The target was small ribosomal subunit protein uS7 from Chloroherpeton thalassium. The site lay along its C-terminal helix and the phenylalanine-containing tail that follows it, with neighboring strands forming one edge. The binder was a 65-residue minibinder with two helices joined by a short loop.

Target sequence: MRRKAASKRLTLTDQRFNDEIIYRLINAVMIDGKKSVATKVVYDAMDIVGEKSEESALDVFHKAMTNISPVVEVRGKRVGGATYQIPMEVRAERRVALALRWLKKYSESRSGKSMATRLAAEILDASNSQGSAVKKREEVHKMAEANKAFSHFRF

Starting binder sequence: SVKEMMAEVRSRMTAAVRLGNALTREMLAGGSDDRLLSTLMRTAEEHKKLKRIQEILDEIEKAQQ

A model of the two together, with the target as the first chain:
């Protein structure tokens, strides 16, 4: 039992980049359990990123993820029957989850070309602090900042 | 009077907080757009200005003692 639990806690990585976050992106993109299709989409996107950048595709990807990851957000909290919006630090594991969710969502929202092309474009934009996923991060941060200003008059 | 101005500032600050909370709930429920976010940021800036005025009025009242 203990060995099995320790095994399950080992970091899972993809086969090409040996990277945990790429593995999680493949899972996030996956539809109907079709891992091989999702893997091709992600790897084709990474090929495009590498072709269009002087940095390695993996370095660009992690830079993009950092630029998308939020550090603060608002969370609803019930106080005396009312719900208030409280700015809170985002836990590290949730930062990655949100970044992957937004990267997938805003890549899907891009017009035209294949999913691989759209994902690559969003990764490249995010690596330069541009694009819709980074804009979402900035919106979340601005909402948190605004609600911080209100915190002394909650009651 | 200073006390009357302080009461008005407090009232407007309370209104700003209520509006800010409502805007934040709307953005979280229905997704934000640029108009909602812009209004929220303006509401937060108004609250900051009111807080600065409150501090000034407090200093004036303190000096009258």
């Amino acid at each position: 039992m203990r060995r099995k639990a320790a095994s399950k806690r080992l970091t899972l990585t993809d086969q090409r980049f040996n990277d945990e976050i790429i593995y999680r992106l493949i899972n996030a993109v996956m539809i109907d359990g079709k891992k091989s299709v999702a893997t091709k989409v992600v790897y084709d996107a990474m090929d495009i990123v590498g072709e269009k950048s002087e940095e390695s595709a993996l370095d660009v990807f992690h830079k993009a993820m950092t630029n998308i990851s939020p550090v603060v957000e608002v969370r609803g909290k019930r106080v005396g029957g009312a719900t208030y919006q409280i700015p809170m630090e985002v836990r590290a594991e949730r930062r990655v989850a949100l970044a992957l969710r937004w990267l997938k969502k805003y890549s899907e929202s891009r017009s035209g070309k294949s999913m691989a092309t759209r994902l690559a474009a969003e990764i490249l934009d995010a690596s330069n602090s541009q694009g819709s996923a980074v804009k979402k991060r900035e919106e979340v941060h601005k909402m948190a900042e605004a609600n911080k200003a209100f915190s002394h008059f909650r009651f | 009077s200073v006390k009357e101005m302080m009461a008005e500032v407090r009232s407007r600050m309370t209104a700003a907080v209520r509006l800010g909370n409502a805007l934040t709930r709307e953005m979280l429920a229905g997704g934000s757009d640029d108009r909602l976010l812009s209004t929220l940021m303006r509401t937060a800036e108004e609250h900051k200005k009111l807080k600065r005025i409150q501090e000034i009025l407090d200093e004036i009242e303190k000096a009258q003692q």

All structures and outcomes here came from computed models of the complex, and none was measured.

In the starting model, the binder's first helix lay against target Val74, Gln85, Met143, Asn147 and Phe150. Its second helix ran along the target from Glu139 to Phe150, and binder Ser32, in the loop, hydrogen-bonded to target Glu139. Each candidate was built on the current lead and compared with it, beginning with this design.

## Candidate 1: K51I

Binder Lys51, in the second helix, only grazed target His152. Replacing it with isoleucine was predicted to be neutral, and the lead stayed as it was. Ile51 did rest against His152, but a small contact at the rim of the site apparently added little.

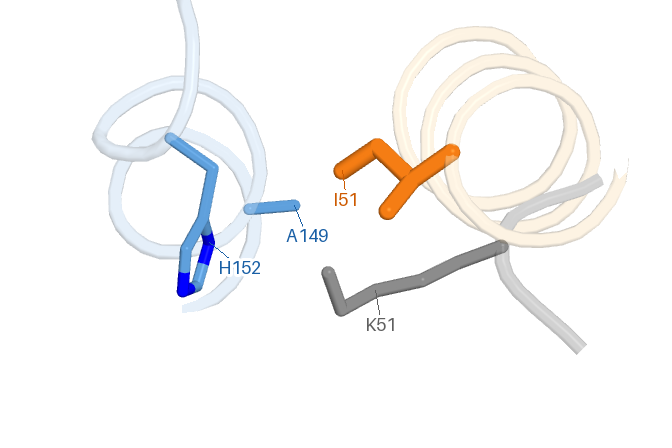
K51I beside target Ala149 and His152, with the old side chain gray, the new one orange and target residues blue, as in all the close-ups. Here and below, any dashes link polar atoms that lie close in one sampled model; a bond that most other predictions lack is treated as absent in the text.

## Candidate 2: A16F

Ala16, in the binder's first helix, had marginal contact with target Phe150. The phenylalanine variant was about level by the score and was not kept. The ring came into no fuller contact with Phe150 than the methyl group had, suggesting that this position was poorly aimed for packing. Elsewhere, a salt bridge between binder Asp34 and target Lys135 disappeared.

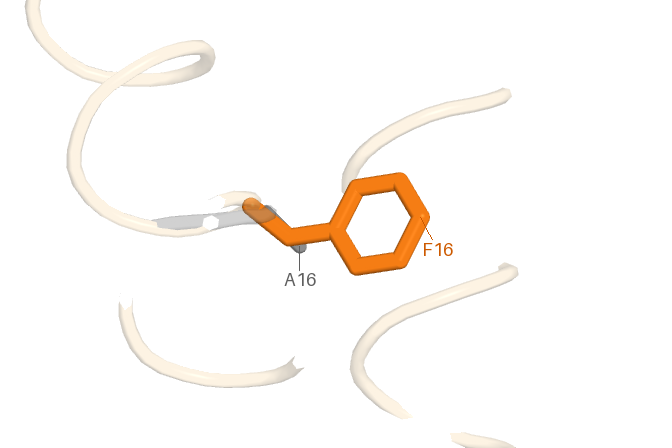
A16F, with no target residue near enough to be drawn.

## Candidate 3: G20Q

Binder Gly20, in the first helix, lay just within reach of target Asn147 and Phe150. With glutamine there, predicted binding was weaker, and the change was dropped.

Gln20 hydrogen-bonded to target Asn147 and the backbone of Ala146, and packed against Phe150, while binder Asn21 picked up target Tyr84. However, binder Thr24 lost its packing on Asn147, and binder Leu40 and Thr43 came away from Phe150. The added side chain probably crowded a close fit, making its own contacts at its neighbors' expense.

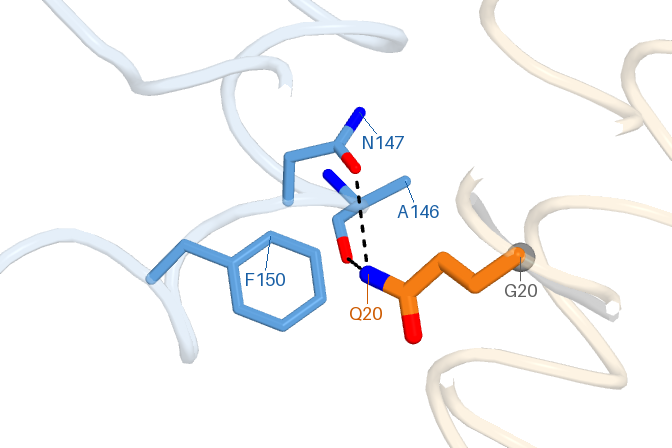
G20Q with target Ala146, Asn147 and Phe150.

## Candidate 4: G20E

The same glycine, at the margin of target Asn147 and Phe150, was next changed to glutamate. This was predicted to be strongly deleterious, and the binder could not be placed reliably. Together with the glutamine result, it suggested that there was little room at position 20. Burying a charge there may have added to the cost.

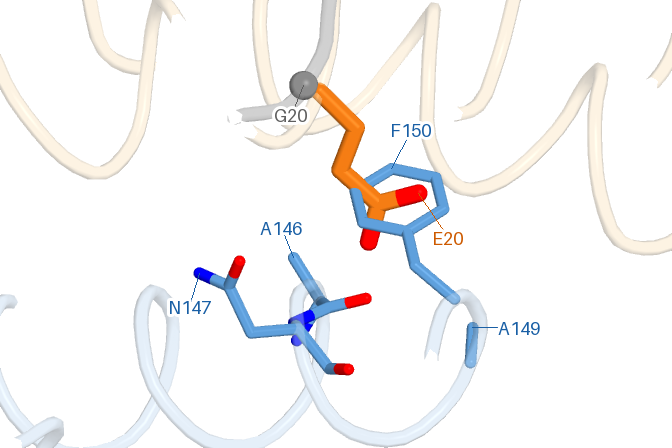
G20E laid onto the earlier design's pose, with target Ala146, Asn147, Ala149 and Phe150.

## Candidate 5: D33N

Asp33, in the binder's loop, had no consistent contact with the target. The change to asparagine was predicted to be beneficial, and this candidate became the current lead. Asn33 made no lasting contact either, so the contacts did not explain the gain. Removing a negative charge near binder Asp34 and target Glu139 may have eased repulsion, or asparagine may have suited the turn.

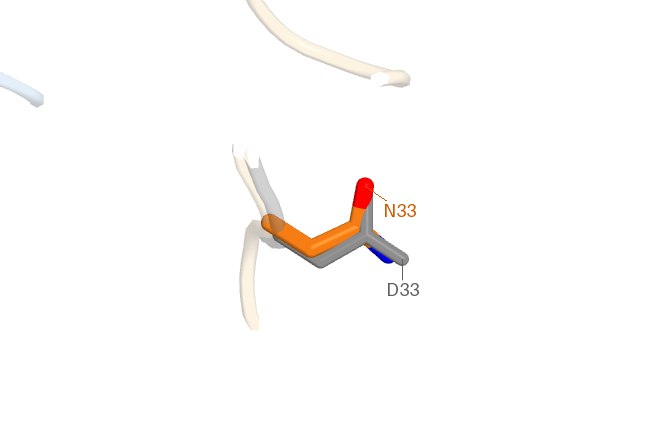
D33N, with no target residue within drawing range.

## Candidate 6: T14K

In the current lead, Thr14 of the first helix rested against Phe153 in the target's tail. Lysine left predicted binding essentially unchanged and was not adopted. Lys14 found no stable partner on the target, which implied that the threonine's contact had been worth little.

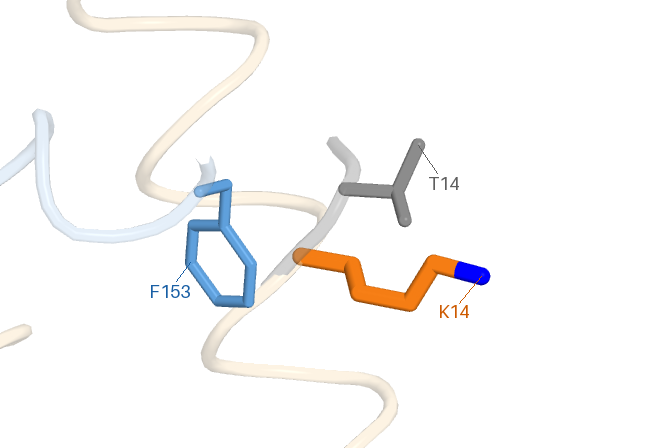
T14K with target Phe153.

## Candidate 7: A44Y

Binder Ala44, in the second helix, packed against target Ala146. The tyrosine variant was far inferior by the score and was set aside. It gave no dependable model of the complex, so there were no new contacts to read. A plausible reason was that the large ring could not be accommodated among the side chains then surrounding it.

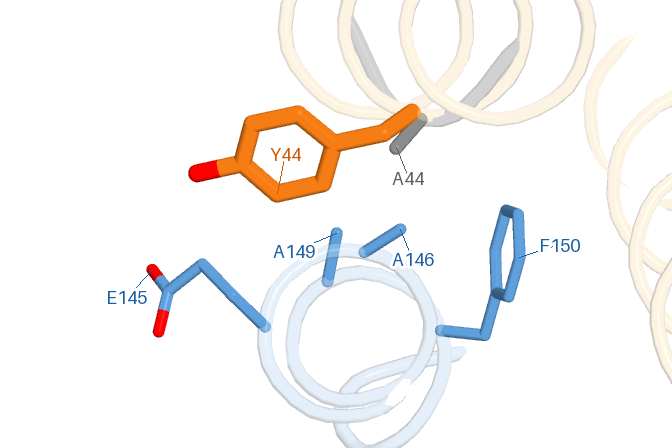
A44Y laid onto the earlier design's pose, with target Glu145, Ala146, Ala149 and Phe150.

## Candidate 8: T14I

Binder Thr14, which touched target Phe153, was this time replaced by isoleucine. Predicted binding was stronger, and the candidate took over as the current lead, carrying D33N with it.

Ile14 packed against both Phe153 and Phe155 of the target. Binder Val17 also reached Phe155, and binder Arg10 gained a hydrogen bond to the backbone of target Arg154. Isoleucine keeps threonine's branched shape but is larger and wholly nonpolar. It probably gave the tail's aromatic rings a surface to settle on, which neither threonine nor the flexible, charged lysine had offered as well.

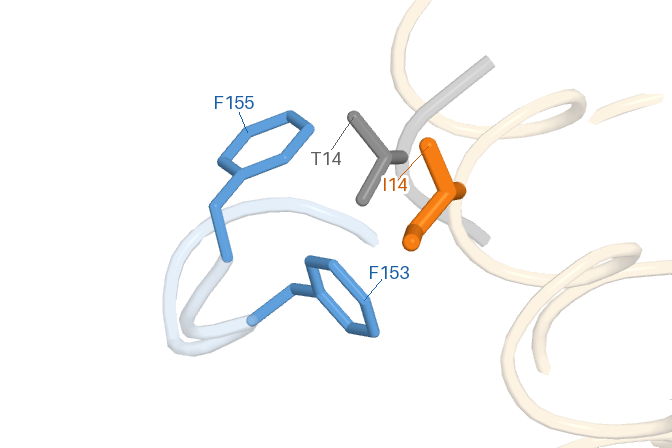
T14I with target Phe153 and Phe155.

## Candidate 9: I14A+M27I

Both changes fell in the binder's first helix, where Ile14 contacted target Phe153 and Phe155 and Met27 lay against target Met143. The pair was predicted to be deleterious and was not carried forward.

Ala14 kept Phe153 but lost Phe155, while Ile27 still touched Met143. Binder Arg10 lost both its packing on Phe155 and its hydrogen bond to the Arg154 backbone, and binder Thr24 no longer packed on target Asn147. The looser tail was consistent with a need for nonpolar bulk at position 14, although the effects of the two changes could not be separated.

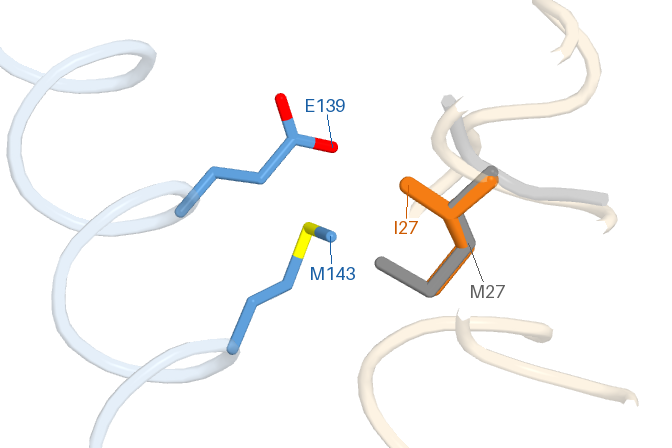
M27I with target Glu139 and Met143.

## Candidate 10: T24S

Binder Thr24, in the first helix, packed against target Gln85 and Asn147 and hydrogen-bonded to the latter. Serine was predicted to be neutral, so the lead kept threonine. Ser24 preserved the hydrogen bond and the Gln85 contact but gave up the packing on Asn147. Farther away, binder His47 lost its hydrogen bond to the backbone of target Ala149. The hydroxyl at position 24 appeared to matter more than the methyl group.

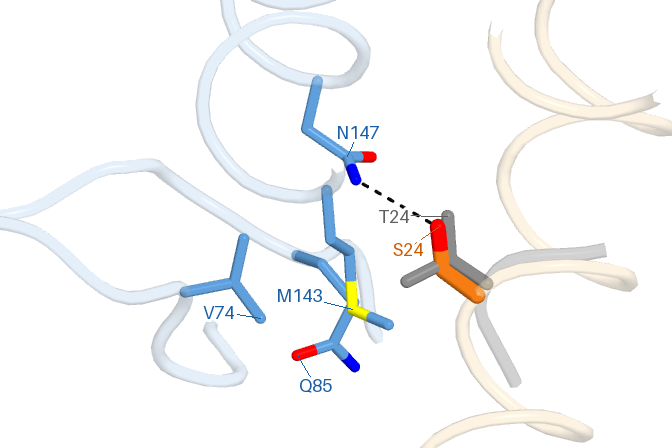
T24S with target Val74, Gln85, Met143 and Asn147.

## Candidate 11: A16I

Binder Ala16, still only brushing target Phe150, was changed to isoleucine. Predicted binding was much weaker, and alanine stayed. Ile16 remained at the fringe of Phe150, and binder Arg10 lost its packing on target Phe155, which hardly accounted for so large a drop. Since phenylalanine had been tolerated in an earlier lead, size alone seemed an unlikely cause. Isoleucine's branching next to the backbone may have disturbed the helix locally.

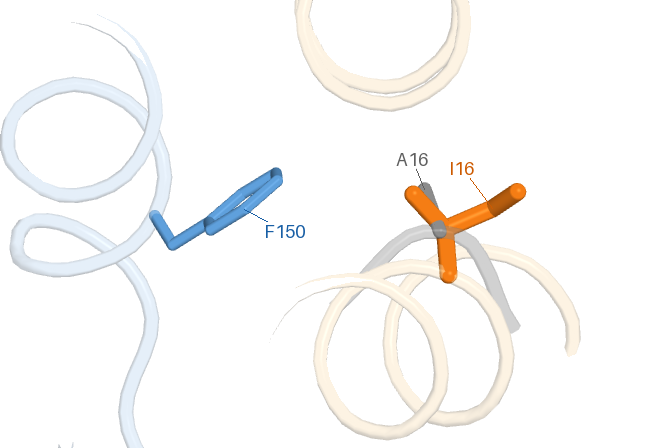
A16I with target Phe150.

## Candidate 12: L28Y+M41A

Leu28, near the end of the binder's first helix, packed against target Val74 and Met143. Met41, in the second helix, lightly touched target Lys142. Changing them to tyrosine and alanine was predicted to be strongly deleterious, and the pair was discarded. No trustworthy binding pose emerged. Tyrosine may have been too large for the space beside the target's strands, or alanine may have removed useful support, but neither was tested alone.

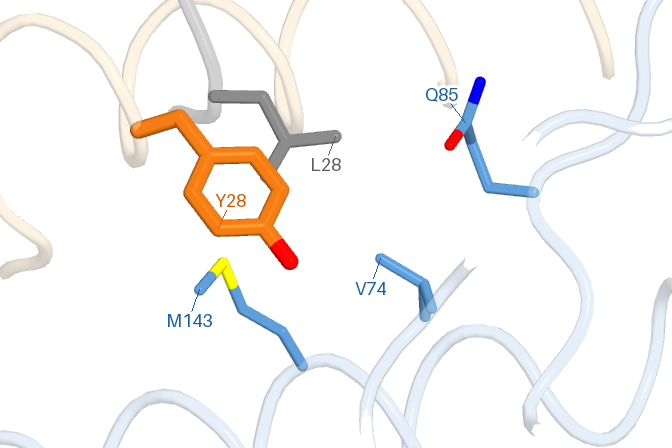
L28Y with target Val74, Gln85 and Met143.

## Candidate 13: A44Y+H47F

These positions lay one turn apart in the binder's second helix. Ala44 touched target Ala146, while His47 packed against target Phe150 and Phe153 and hydrogen-bonded to the backbone of Ala149. The double variant was superior by the score and became the current lead, retaining D33N and T14I.

Tyr44 lay across target Glu145, Ala146 and Ala149 and hydrogen-bonded to Glu145. Phe47 gave up the histidine's hydrogen bond but packed against Ala149, Phe150 and Phe153. Some packing was lost elsewhere: binder Leu28 on target Val74, Thr43 on Phe150, and Lys48 on Ala149.

Alanines leave a low, nonpolar patch on a helix, which a flat ring can cover well. Yet A44Y alone had fared very poorly in an earlier lead, so its effect evidently depended on context. Phe47 may have let the tyrosine settle, but H47F was never tried alone, and Ile14 had also been added in the meantime.

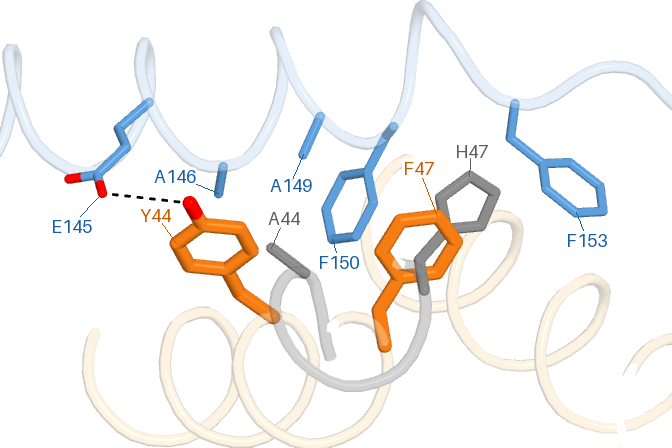
A44Y+H47F with target Glu145, Ala146, Ala149, Phe150 and Phe153.

## Candidate 14: F47W

Binder Phe47, nestled against target Ala149, Phe150 and Phe153, was enlarged to tryptophan. Predicted binding was weaker, and phenylalanine was retained. Trp47 kept Ala149 and Phe150 but lost Phe153. Binder Tyr44 gained contact with Phe150 as Leu40 lost it, and binder Asn21 formed a backbone hydrogen bond with target Gln85. The larger ring seemed to shift the interface and fit less well against the tail.

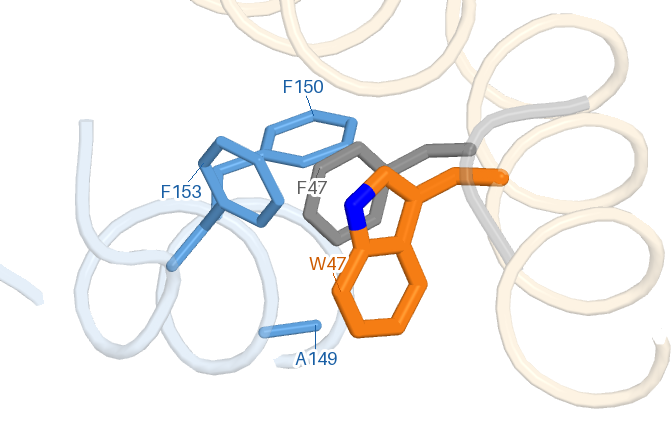
F47W with target Ala149, Phe150 and Phe153.

## Candidate 15: T24N

Binder Thr24, which sat against target Gln85 and hydrogen-bonded to Asn147, was replaced by asparagine. The candidate was far inferior by the score and went no further. The modelling did not settle on a credible pose. Given that serine had been tolerated, the site probably called for a short hydroxyl side chain, and the bulkier amide could not match its geometry.

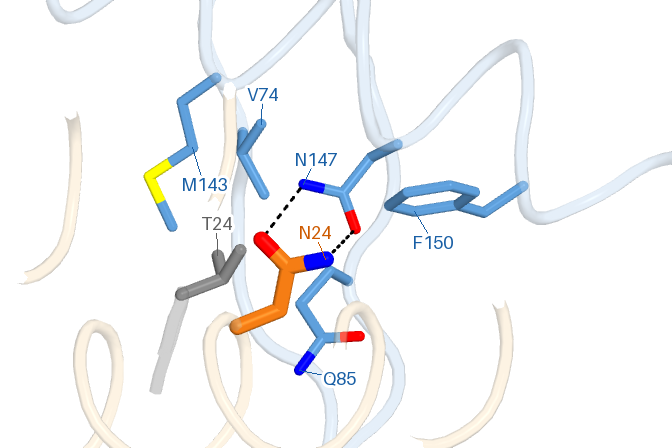
T24N with target Val74, Gln85, Met143, Asn147 and Phe150.

## Candidate 16: L28I+Y44N

In the current lead, binder Leu28 packed against target Met143, and binder Tyr44 covered target Glu145, Ala146 and Ala149 while hydrogen-bonding to Glu145. With isoleucine and asparagine in their places, predicted binding was much weaker, and neither change was kept.

Ile28 only skimmed Val74, Gln85 and Met143, and Asn44 retained just Ala146. Binder Asp34 also came close to the like-charged target Glu139. Both changed positions had lost packing, so either could have driven the decline.

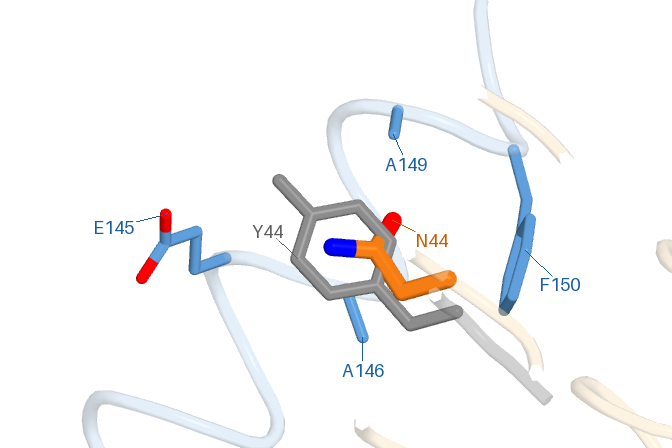
Y44N with target Glu145, Ala146, Ala149 and Phe150.

## Candidate 17: N21E+M27F

In the binder's first helix, Asn21 had faint contact with target Gln85, Asn147 and Phe150, and Met27 packed against target Met143. The combination was predicted to be strongly deleterious, leaving the lead unchanged.

Glu21 remained at the edge of Gln85 and Phe150, and Phe27 still met Met143. Binder Tyr44 gained target Phe150, but Leu40 lost Ala146. Binder Ser32 lost its hydrogen bond to target Glu139, which Asp34 now approached. The rigid ring may have displaced the loop end of the binder, though the new charge could equally have contributed.

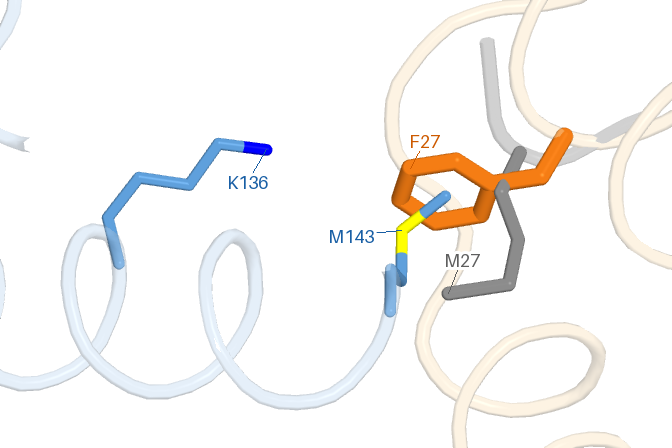
M27F with target Lys136 and Met143.

## Candidate 18: R10S

Arg10, in the binder's first helix, packed against target Phe153 and Phe155 and hydrogen-bonded to the backbone of Arg154 and Phe155. The serine variant was inferior by the score and was not adopted. Ser10 made only glancing contact with Phe153. Arginine can lay its long chain against rings while donating hydrogen bonds from its tip, and serine was probably too short for either role.

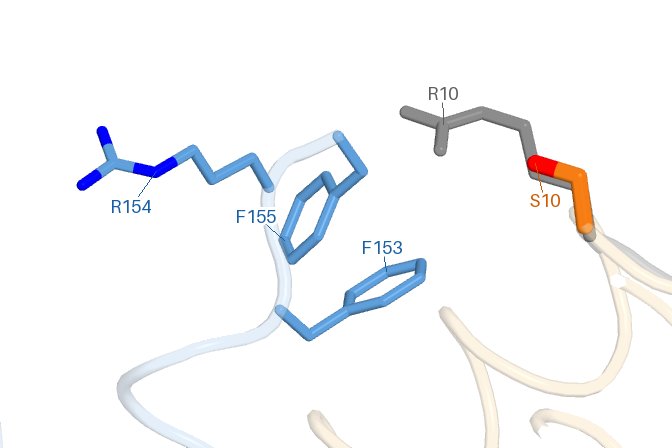
R10S with target Phe153, Arg154 and Phe155.

## The final design

The best design was candidate 13, which carried T14I+D33N+A44Y+H47F. It was far superior to the starting design by the score, and its interface was predicted with confidence.

Final binder sequence: SVKEMMAEVRSRMIAAVRLGNALTREMLAGGSNDRLLSTLMRTYEEFKKLKRIQEILDEIEKAQQ

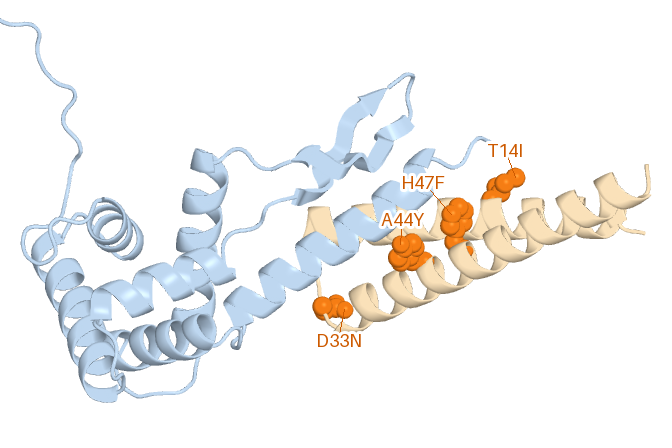
The whole final complex, with the target pale blue, the binder pale orange and the side chains that differ from the start as orange spheres.

## What the predictions favored

At the target's tail, the predictions favored a nonpolar surface for Phe153 and Phe155. Binder Ile14 provided it along with Met13, Val17 and Arg18, while the long Arg10 also held the tail's backbone. Along the target's helix, they favored Tyr44 and Phe47 as a pair, covering Ala146, Ala149 and Phe150 and reaching Glu145 and Phe153.

The middle of the site favored small binder residues: glycine at 20, and threonine or serine at 24 to hydrogen-bond with target Asn147. Binder Met27, Leu28 and Leu40 supplied nonpolar packing on target Met143, with Leu37 and Met41 against Glu139 and Lys142. In the loop, Ser32 bonded to Glu139, and asparagine was preferred to aspartate at 33.

The predictions disfavored glutamine or glutamate at binder position 20, asparagine at 24, isoleucine at 16, serine at 10, tryptophan at 47, and Tyr44 introduced alone. Replacements of Met27 and Leu28 also fared poorly, though they were tested only alongside other changes. Overall, added contacts were favored when they extended the existing fit, and brought no predicted benefit when they crowded it or only touched its rim.